Researcher: The target is an anti-sigma factor antagonist from Streptomyces: MPPHHGARPRPLPSEQTAATADISVVSLHGAIDHHTVDDLSDTLLFPRGTAAARTVINLSAVTFIDSSGINAFITAHHAAQRAGGWLRLAGPIEPVLRVIQIVGLDEIMGCYPSTRRALAA

The starting minibinder is: RIRRERARVRFRREPDGTLTLTLTSPRGTRTARDVAPARTPRGGYVVAAPFHNILFRRVEELSPLPAGPPEVEVEVEFYDLQ

The two are predicted to dock like this:
């Protein structure tokens, strides 16, 4: 067990699968906030396998997001664009969708009601 | 609970293309660095500072960036998630 002292960030549980040869799905769980945002950023900026830079983020198990999380998604969006890809959001529950819409994140990346819809876009 | 408030926010464009934001409110002054704005198709910007519990509404007043002055101060609506 690694030692844990001070204000180390909490993990944000995630799963990554290859939906196709060119598209990954990253499913996130729990709260995206100041405590978990560093782990989120690591997941989004250093994906396992080939950096195809086309990623669907499944938000259906995400219960909360604040401005730290929104900033991390904006940063990941820029990285995807530099690699010639994209980032799409899928399945946010109503409180999370409300935050996405308030800040206008759905104007810079696609936001879909489900992973299936995000993949078919 | 989301509260809708207004505040003056100073946006400074850094040489690396990121923004430094300074929010001044009755609760004090807060600064966020390394903020990455994202341009919308309509010319405005989506900006979110890593101030937990605070969200900015889309900031249309930043449309002159990067061509305008390196620093602007605008009054924006924001949402406190407390």
């Amino acid at each position: 067990m690694p030692p844990h002292h001070g204000a180390r960030p909490r993990p944000l549980p995630s799963e990554q699968t290859a939906a196709t040869a060119d598209i990954s799905v990253v499913s996130l769980h729990g709260a995206i906030d100041h405590h978990t945002v560093d782990d989120l950023s690591d997941t989004l900026l250093f994906p396992r396998g080939t950096a195809a830079a086309r990623t669907v983020i499944n938000l259906s198990a995400v219960t909360f997001i604040d401005s730290s999380g929104i900033n991390a998604f904006i940063t990941a969006h820029h990285a995807a664009q530099r690699a010639g890809g994209w980032l799409r959001l899928a399945g946010p529950i109503e409180p999370v969708l409300r935050v996405i819409q308030i800040v206008g994140l759905d104007e810079i990346m696609g936001c879909y009601p489900s992973t299936r819809r995000a993949l078919a876009a | 609970r989301i509260r809708r408030e207004r505040a003056r926010v100073r946006f400074r464009r850094e040489p690396d293309g990121t923004l430094t934001l300074t929010l001044t409110s009755p609760r004090g002054t807060r600064t966020a660095r390394d903020v990455a704005p994202a341009r919308t198709p309509r010319g405005g910007y989506v900006v979110a500072a890593p101030f937990h519990n605070i969200l900015f509404r889309r900031v249309e007043e930043l449309s002159p960036l990067p061509a305008g002055p390196p620093e602007v101060e605008v009054e924006v609506e924001f949402y406190d998630l407390q």

Modeller: Every structure and binding effect discussed here is computed rather than measured.

Researcher: What happens when the binder takes aspartate 34 to asparagine and proline 37 to alanine?

Modeller: The modelled interaction gets stronger, and this variant becomes the running best. Loop position 34 still grazes the target's Asn71, and strand position 37 keeps its backbone hydrogen bond to target His78. Binder Thr40 gains packing against target Glu107. Removing proline may let the strand settle differently, but neither mutation is tested alone.

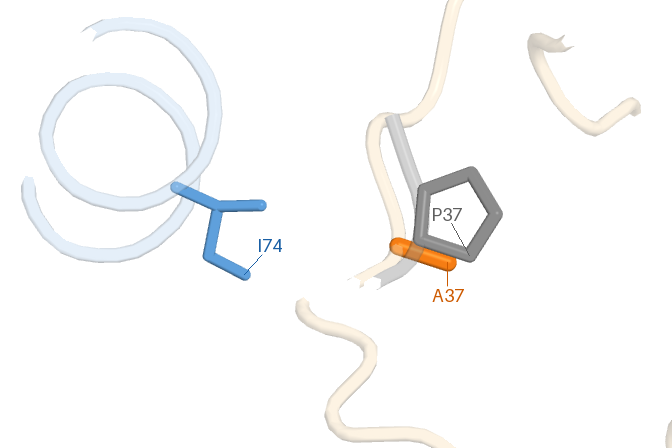
Proline 37 to alanine near target Ile74, with the old side chain gray, the new one orange and the target blue. Only one of the repeated predictions is pictured each time, with dashes for its possible hydrogen bonds; only those that persist from model to model count as bonds in the text.

Researcher: And valine 46 to aspartate?

Modeller: The modelled interaction becomes much weaker. The valine sits on a strand against the target's Ile74, Val103 and Gly104, whereas the aspartate variant has no reliable placement. Burying a charge in that nonpolar patch is probably costly.

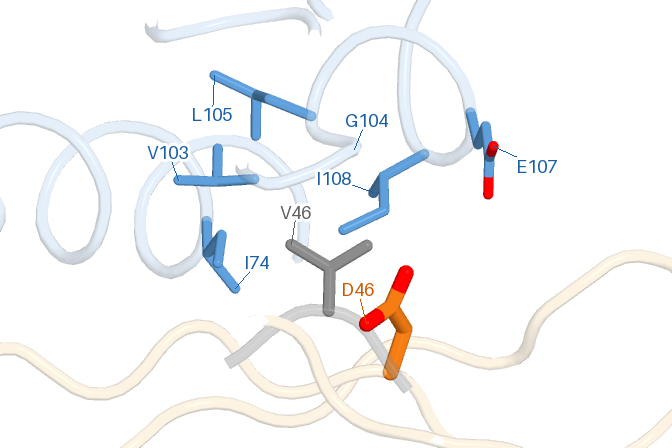
Valine 46 to aspartate among target Ile74, Val103, Gly104 and Ile108.

Researcher: What about alanine 49 to leucine?

Modeller: It greatly weakens the modelled interaction. This loop residue keeps its backbone hydrogen bond to target Ser67, but binder Thr40 and Leu81 lose their packing against target Glu107 and Val99, respectively. The bulkier side chain may shift how the binder sits.

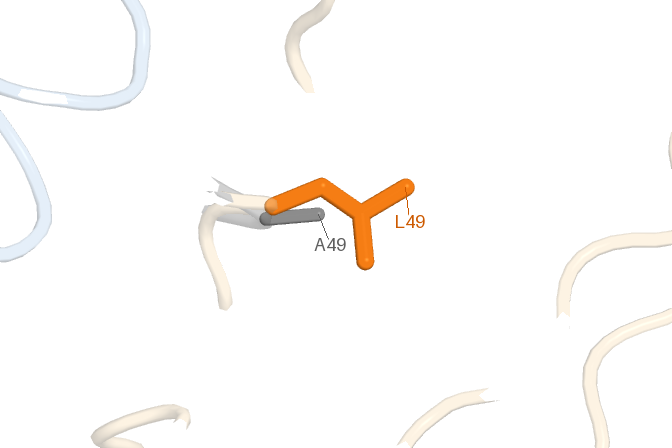
Alanine 49 to leucine, with no target residue close enough to draw.

Researcher: Alanine 38 to methionine, proline 50 to threonine and phenylalanine 51 to serine?

Modeller: Together they make the modelled interaction far weaker. Binder Ala38 rests against target Ile108 from a strand, while loop residues 50 and 51 skim target Ser67. After the mutations, the binder's position is uncertain. Methionine might crowd a snug site, though the loop changes could also be responsible.

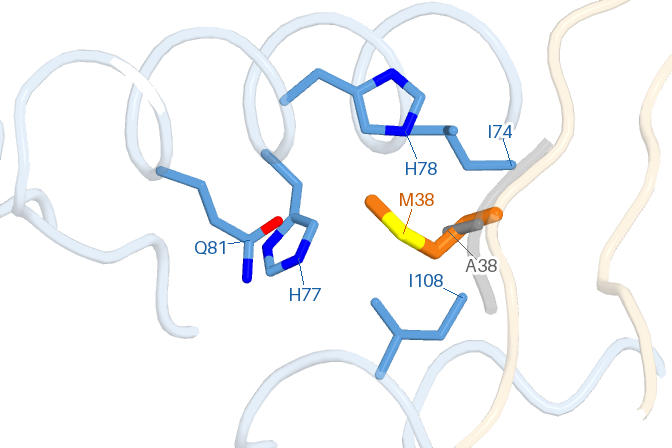
Alanine 38 to methionine near target Ile74, His77, His78 and Ile108.

Researcher: How do arginine 57 to tyrosine and leucine 81 to glutamine fare?

Modeller: The modelled interaction gets weaker. Both lie in loops. Tyrosine loses the arginine's hydrogen bonding to the backbone of target Gln101 and Ile102. Polar glutamine only brushes target Ile65 and Val99, where leucine packs against that valine. Either loss could matter, despite new packing between binder Phe56 and target Val103.

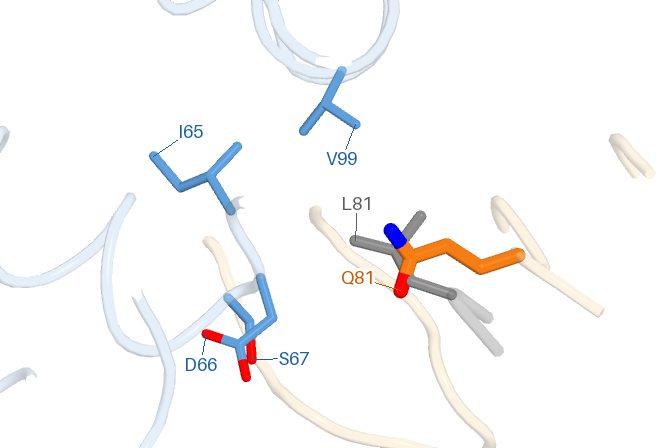
Leucine 81 to glutamine beside target Ile65, Asp66, Ser67 and Val99.

Researcher: Alanine 48 to arginine, arginine 58 to asparagine and leucine 81 to valine?

Modeller: That gives a much weaker modelled interaction, with no dependable bound arrangement. In the running best, strand residue Ala48 fits against target Ser67 and Ile70, loop residue Arg58 forms a salt bridge with target Glu107, and Leu81 meets target Val99. Crowding at 48 and a lost charge pair are both plausible causes.

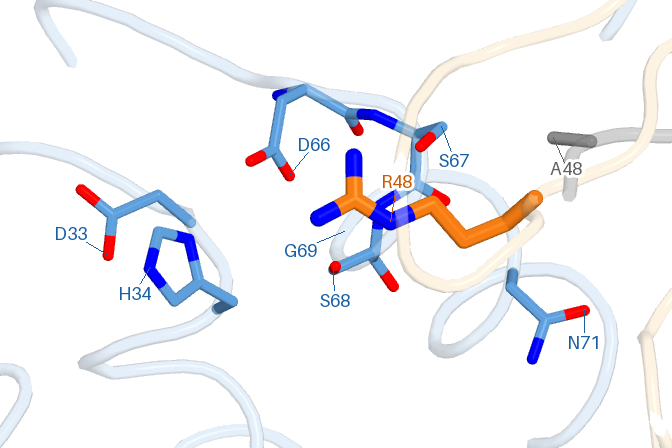
Alanine 48 to arginine, overlaid on the earlier design's pose, near target Asp66, Ser67 and Asn71.

Researcher: What of arginine 42 to asparagine, phenylalanine 56 to valine and arginine 57 to leucine?

Modeller: The modelled interaction weakens. On its strand, Val56 packs against target Val103, which phenylalanine only grazes. However, loop position 42 loses its salt bridge to target Glu107, position 57 loses its hydrogen bonding, and binder Leu55 comes off target Ser67 and Val103. The added packing apparently cannot make up for those losses.

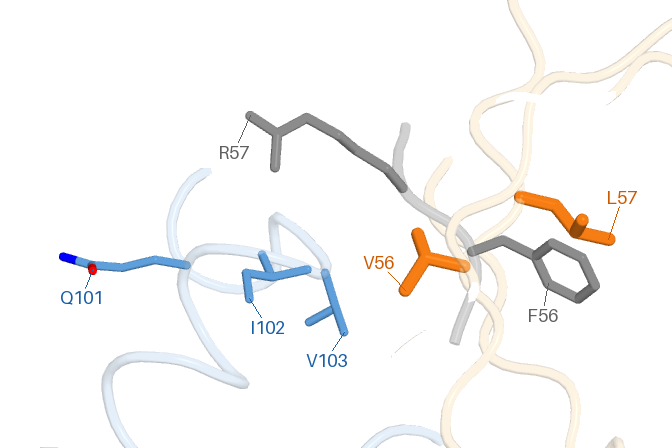
Phenylalanine 56 to valine and arginine 57 to leucine, with target Gln101, Ile102 and Val103.

Researcher: Alanine 38 to proline with phenylalanine 56 to histidine?

Modeller: The modelled interaction is far weaker. The original residues touch target Ile108 and, lightly, Val103, but the variant cannot be placed with confidence. Proline lacks a backbone amide hydrogen and may disturb the strand, although its effect is not separated from histidine's.

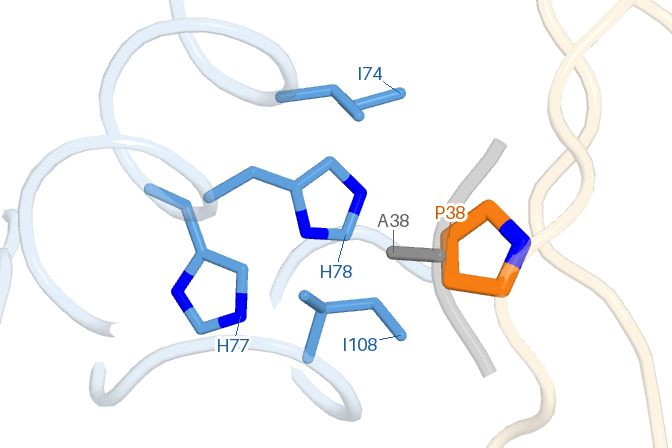
Alanine 38 to proline near target Ile74, His77, His78 and Ile108.

Researcher: What about phenylalanine 51 to glycine?

Modeller: The modelled interaction gets much stronger, making this the running best. Phenylalanine only skims target Ser67, whereas glycine makes a backbone hydrogen bond to target Ser68, and binder Asn53 gains one to target Ser67. Glycine allows backbone angles that other residues disfavor, which probably helps the loop fit against these serines at the start of a target helix.

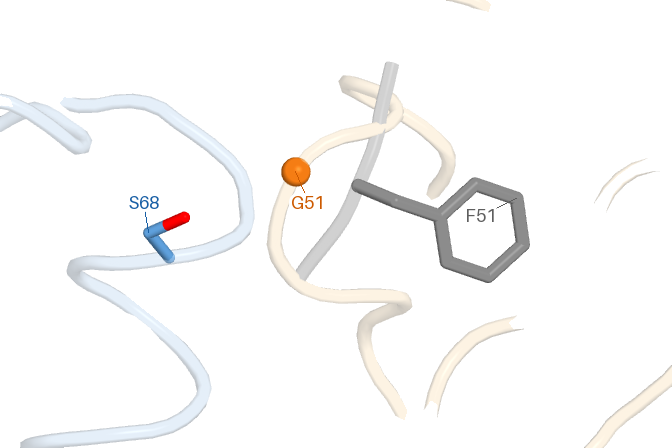
Phenylalanine 51 to glycine beside target Ser68.

Researcher: Alanine 36 to serine, histidine 52 to serine and isoleucine 54 to phenylalanine?

Modeller: This variant weakens the modelled interaction sharply. Strand position 36 stays against target Ile74 but swaps a backbone hydrogen bond to target Asn71 for a side-chain one. Loop position 52 goes from brushing target Ser67 to hydrogen bonding with it, while strand position 54 still only grazes it. Binder Asn34 loses its backbone bond to target Asn71, so the new bonds may come at a price elsewhere.

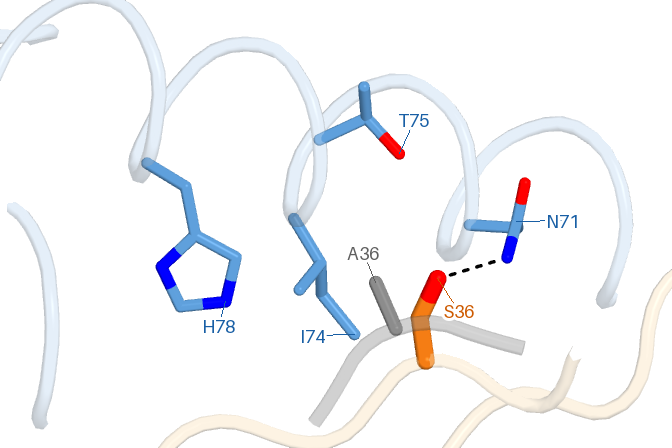
Alanine 36 to serine with target Asn71, Ile74, Thr75 and His78.

Researcher: And alanine 36 to serine, alanine 49 to leucine and histidine 52 to serine?

Modeller: Again the modelled interaction is much weaker. Ser36 adds a hydrogen bond to target Thr75, but binder positions 49 and 53 lose their backbone bonds to target Ser67, and Ser52 makes only glancing contact. The loop seems to fit less well.

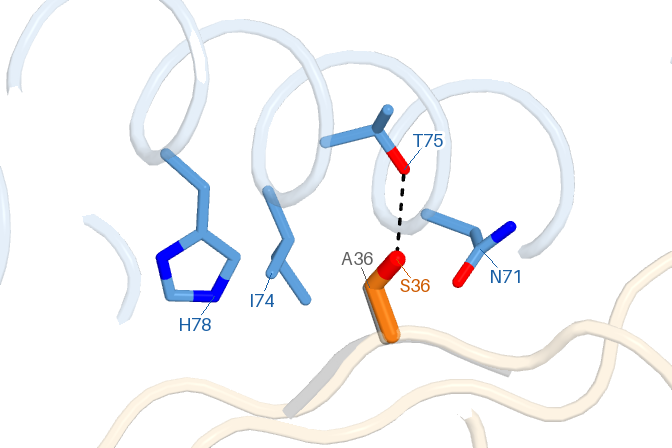
Alanine 36 to serine near target Asn71, Ile74, Thr75 and His78.

Researcher: What about just alanine 36 to serine and histidine 52 to serine?

Modeller: The modelled interaction gets weaker, though less severely. The new serines hydrogen bond to target Asn71 and Ser67, respectively, while binder Ala48 and Asn53 lose contacts with that Ser67. The milder drop suggests that Phe54 and Leu49 each added to the harm in the preceding variants.

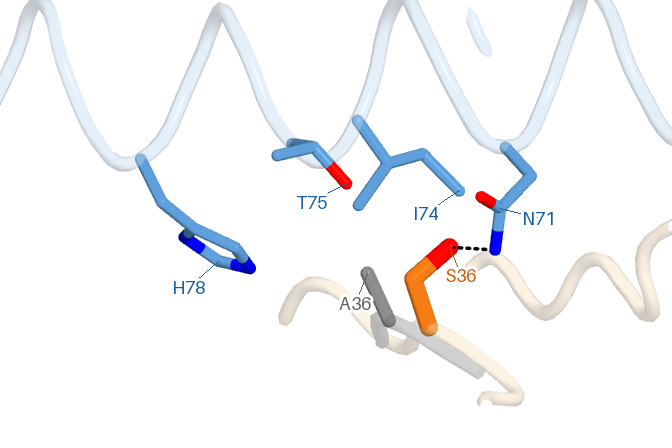
Alanine 36 to serine beside target Asn71, Ile74, Thr75 and His78.

Researcher: Alanine 49 to leucine paired with histidine 52 to serine?

Modeller: A large weakening of the modelled interaction follows. Both new residues make backbone hydrogen bonds to target Ser67, but binder Asn53 loses its own. Binder Thr40 and Val46 also slip off target Glu107 and Ile74. Leucine is the likelier cause, given its earlier effect alone.

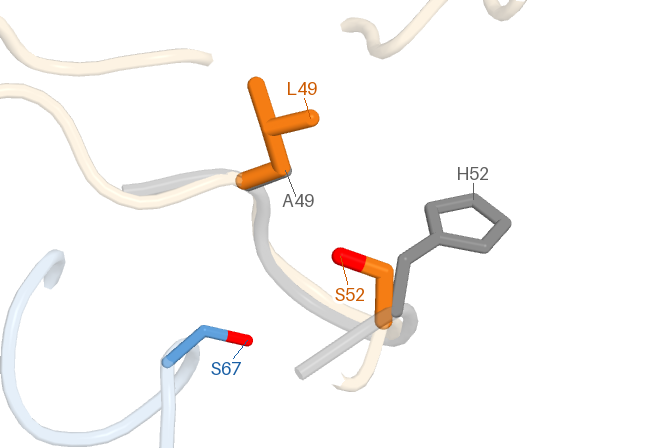
Alanine 49 to leucine and histidine 52 to serine, with target Ser67.

Researcher: Alanine 36 to serine by itself?

Modeller: The modelled interaction gets weaker. Serine keeps alanine's contacts with target Asn71 and Ile74 and adds a hydrogen bond to target Thr75, so the contacts do not explain the result. Perhaps stripping water from a hydroxyl beside the isoleucine costs more than the bond returns.

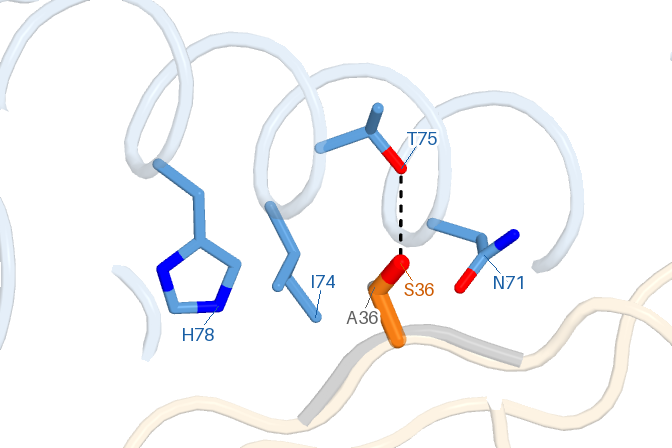
Alanine 36 to serine alongside target Asn71, Ile74, Thr75 and His78.

Researcher: And histidine 52 to serine by itself?

Modeller: The modelled interaction is essentially unchanged, so the running best stays. Like histidine, serine only brushes the target around Ser67, and other contacts are traded with no evident net gain. The histidine ring appears dispensable.

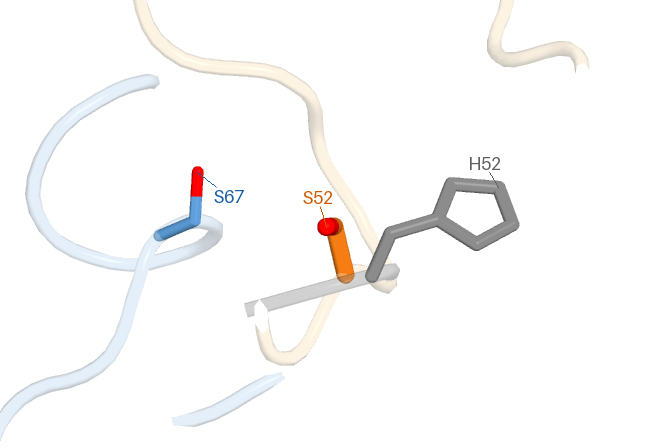
Histidine 52 to serine beside target Ser67.

Researcher: What does glutamate 75 to tryptophan do?

Modeller: It leaves the modelled interaction about level and is not kept. Neither side chain at this strand position makes lasting contact with the target, so the large ring presumably has nothing to pack against there.

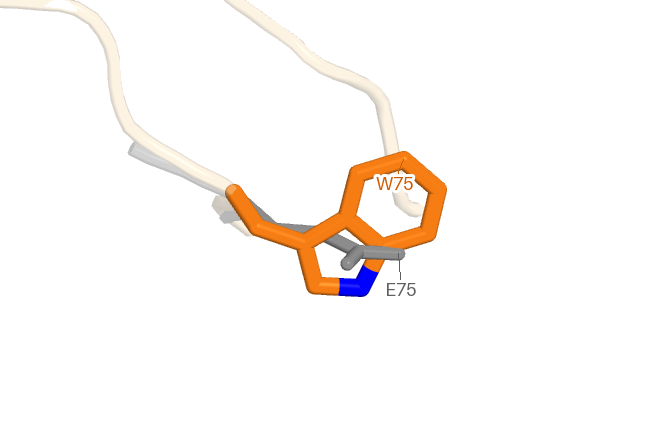
Glutamate 75 to tryptophan, with no target residue near enough to show.

Researcher: Histidine 52 to serine, isoleucine 54 to phenylalanine and proline 66 to phenylalanine?

Modeller: The modelled interaction strengthens, and all three enter the running best. Ser52 replaces a glancing contact with backbone and side-chain hydrogen bonds to target Ser67. Position 54 still only grazes that serine, and position 66, in the binder's helix, has no steady target contact before or after. Binder Arg42 and Val46 gain packing against target Glu107 and Leu105. Since Ser52 alone is neutral, one or both phenylalanines probably contribute indirectly.

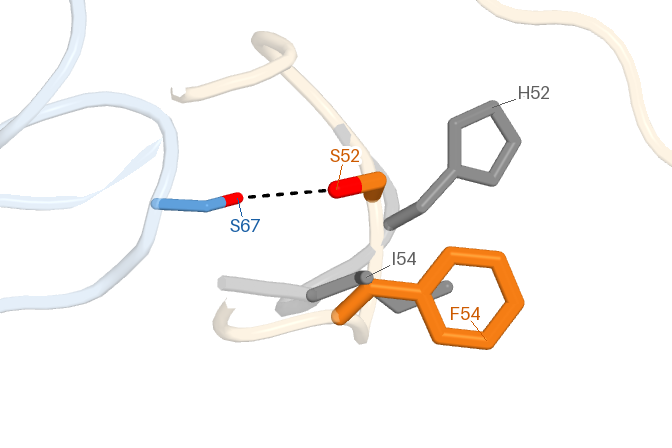
Histidine 52 to serine and isoleucine 54 to phenylalanine, with target Ser67.

Researcher: What about alanine 49 to leucine on this background?

Modeller: The modelled interaction gets weaker, so alanine stays. Position 49 retains its backbone bond to target Ser67, but binder Ser52 loses its side-chain bond there. Every variant with Leu49 fares worse, suggesting that the loop accommodates this bulk poorly.

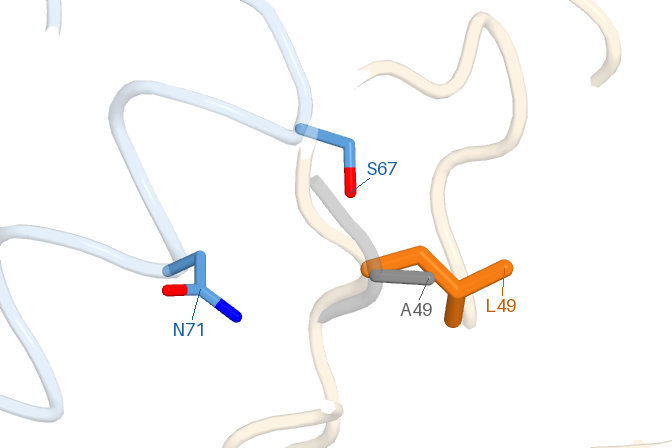
Alanine 49 to leucine near target Ser67 and Asn71.

Researcher: Which design is best overall?

Modeller: The one carrying Asn34, Ala37, Gly51, Ser52, Phe54 and Phe66. Its modelled interaction is much stronger than the starting design's, and its interface is confidently predicted: RIRRERARVRFRREPDGTLTLTLTSPRGTRTARNVAAARTPRGGYVVAAPGSNFLFRRVEELSPLFAGPPEVEVEVEFYDLQ

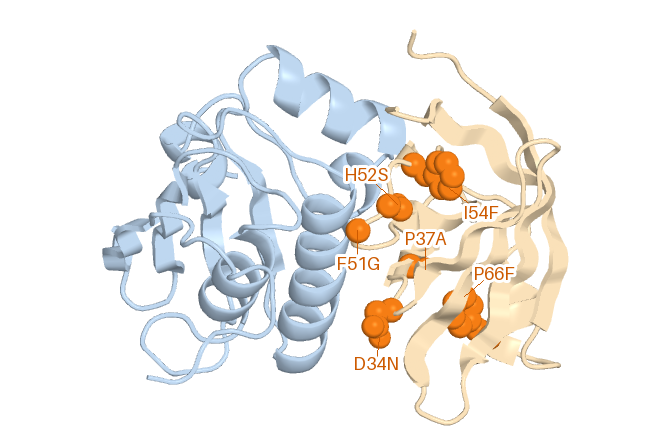
The final complex, with the target pale blue, the binder pale orange and side chains that differ from the start as orange spheres.

Researcher: What does this target want from a binder?

Modeller: The predictions favor compact nonpolar side chains against its helices. Binder Ala36 meets target Ile74, Ala38 meets target Ile108, Ala48 meets target Ile70 and Asn71, and Val46 covers the target's patch around Ile74 and Val103. Binder Leu55 and Tyr79 extend the packing over target Val99, Ile102 and Val103.

At target Ser67 and Ser68, they favor a loop of small residues that hydrogen bond through the backbone: Ala49, Ser52 and especially Gly51. Binder Asn34 and Ala37 add backbone bonds to target Asn71 and His78, and Arg42 supplies a positive charge for target Glu107.

The predictions disfavor aspartate at binder position 46, leucine at 49 and serine at 36, even when that serine adds a hydrogen bond. Replacing the binder's Ala38, Ala48, Leu81 or arginines 42, 57 and 58 also looks risky, though that evidence comes only from combined mutations.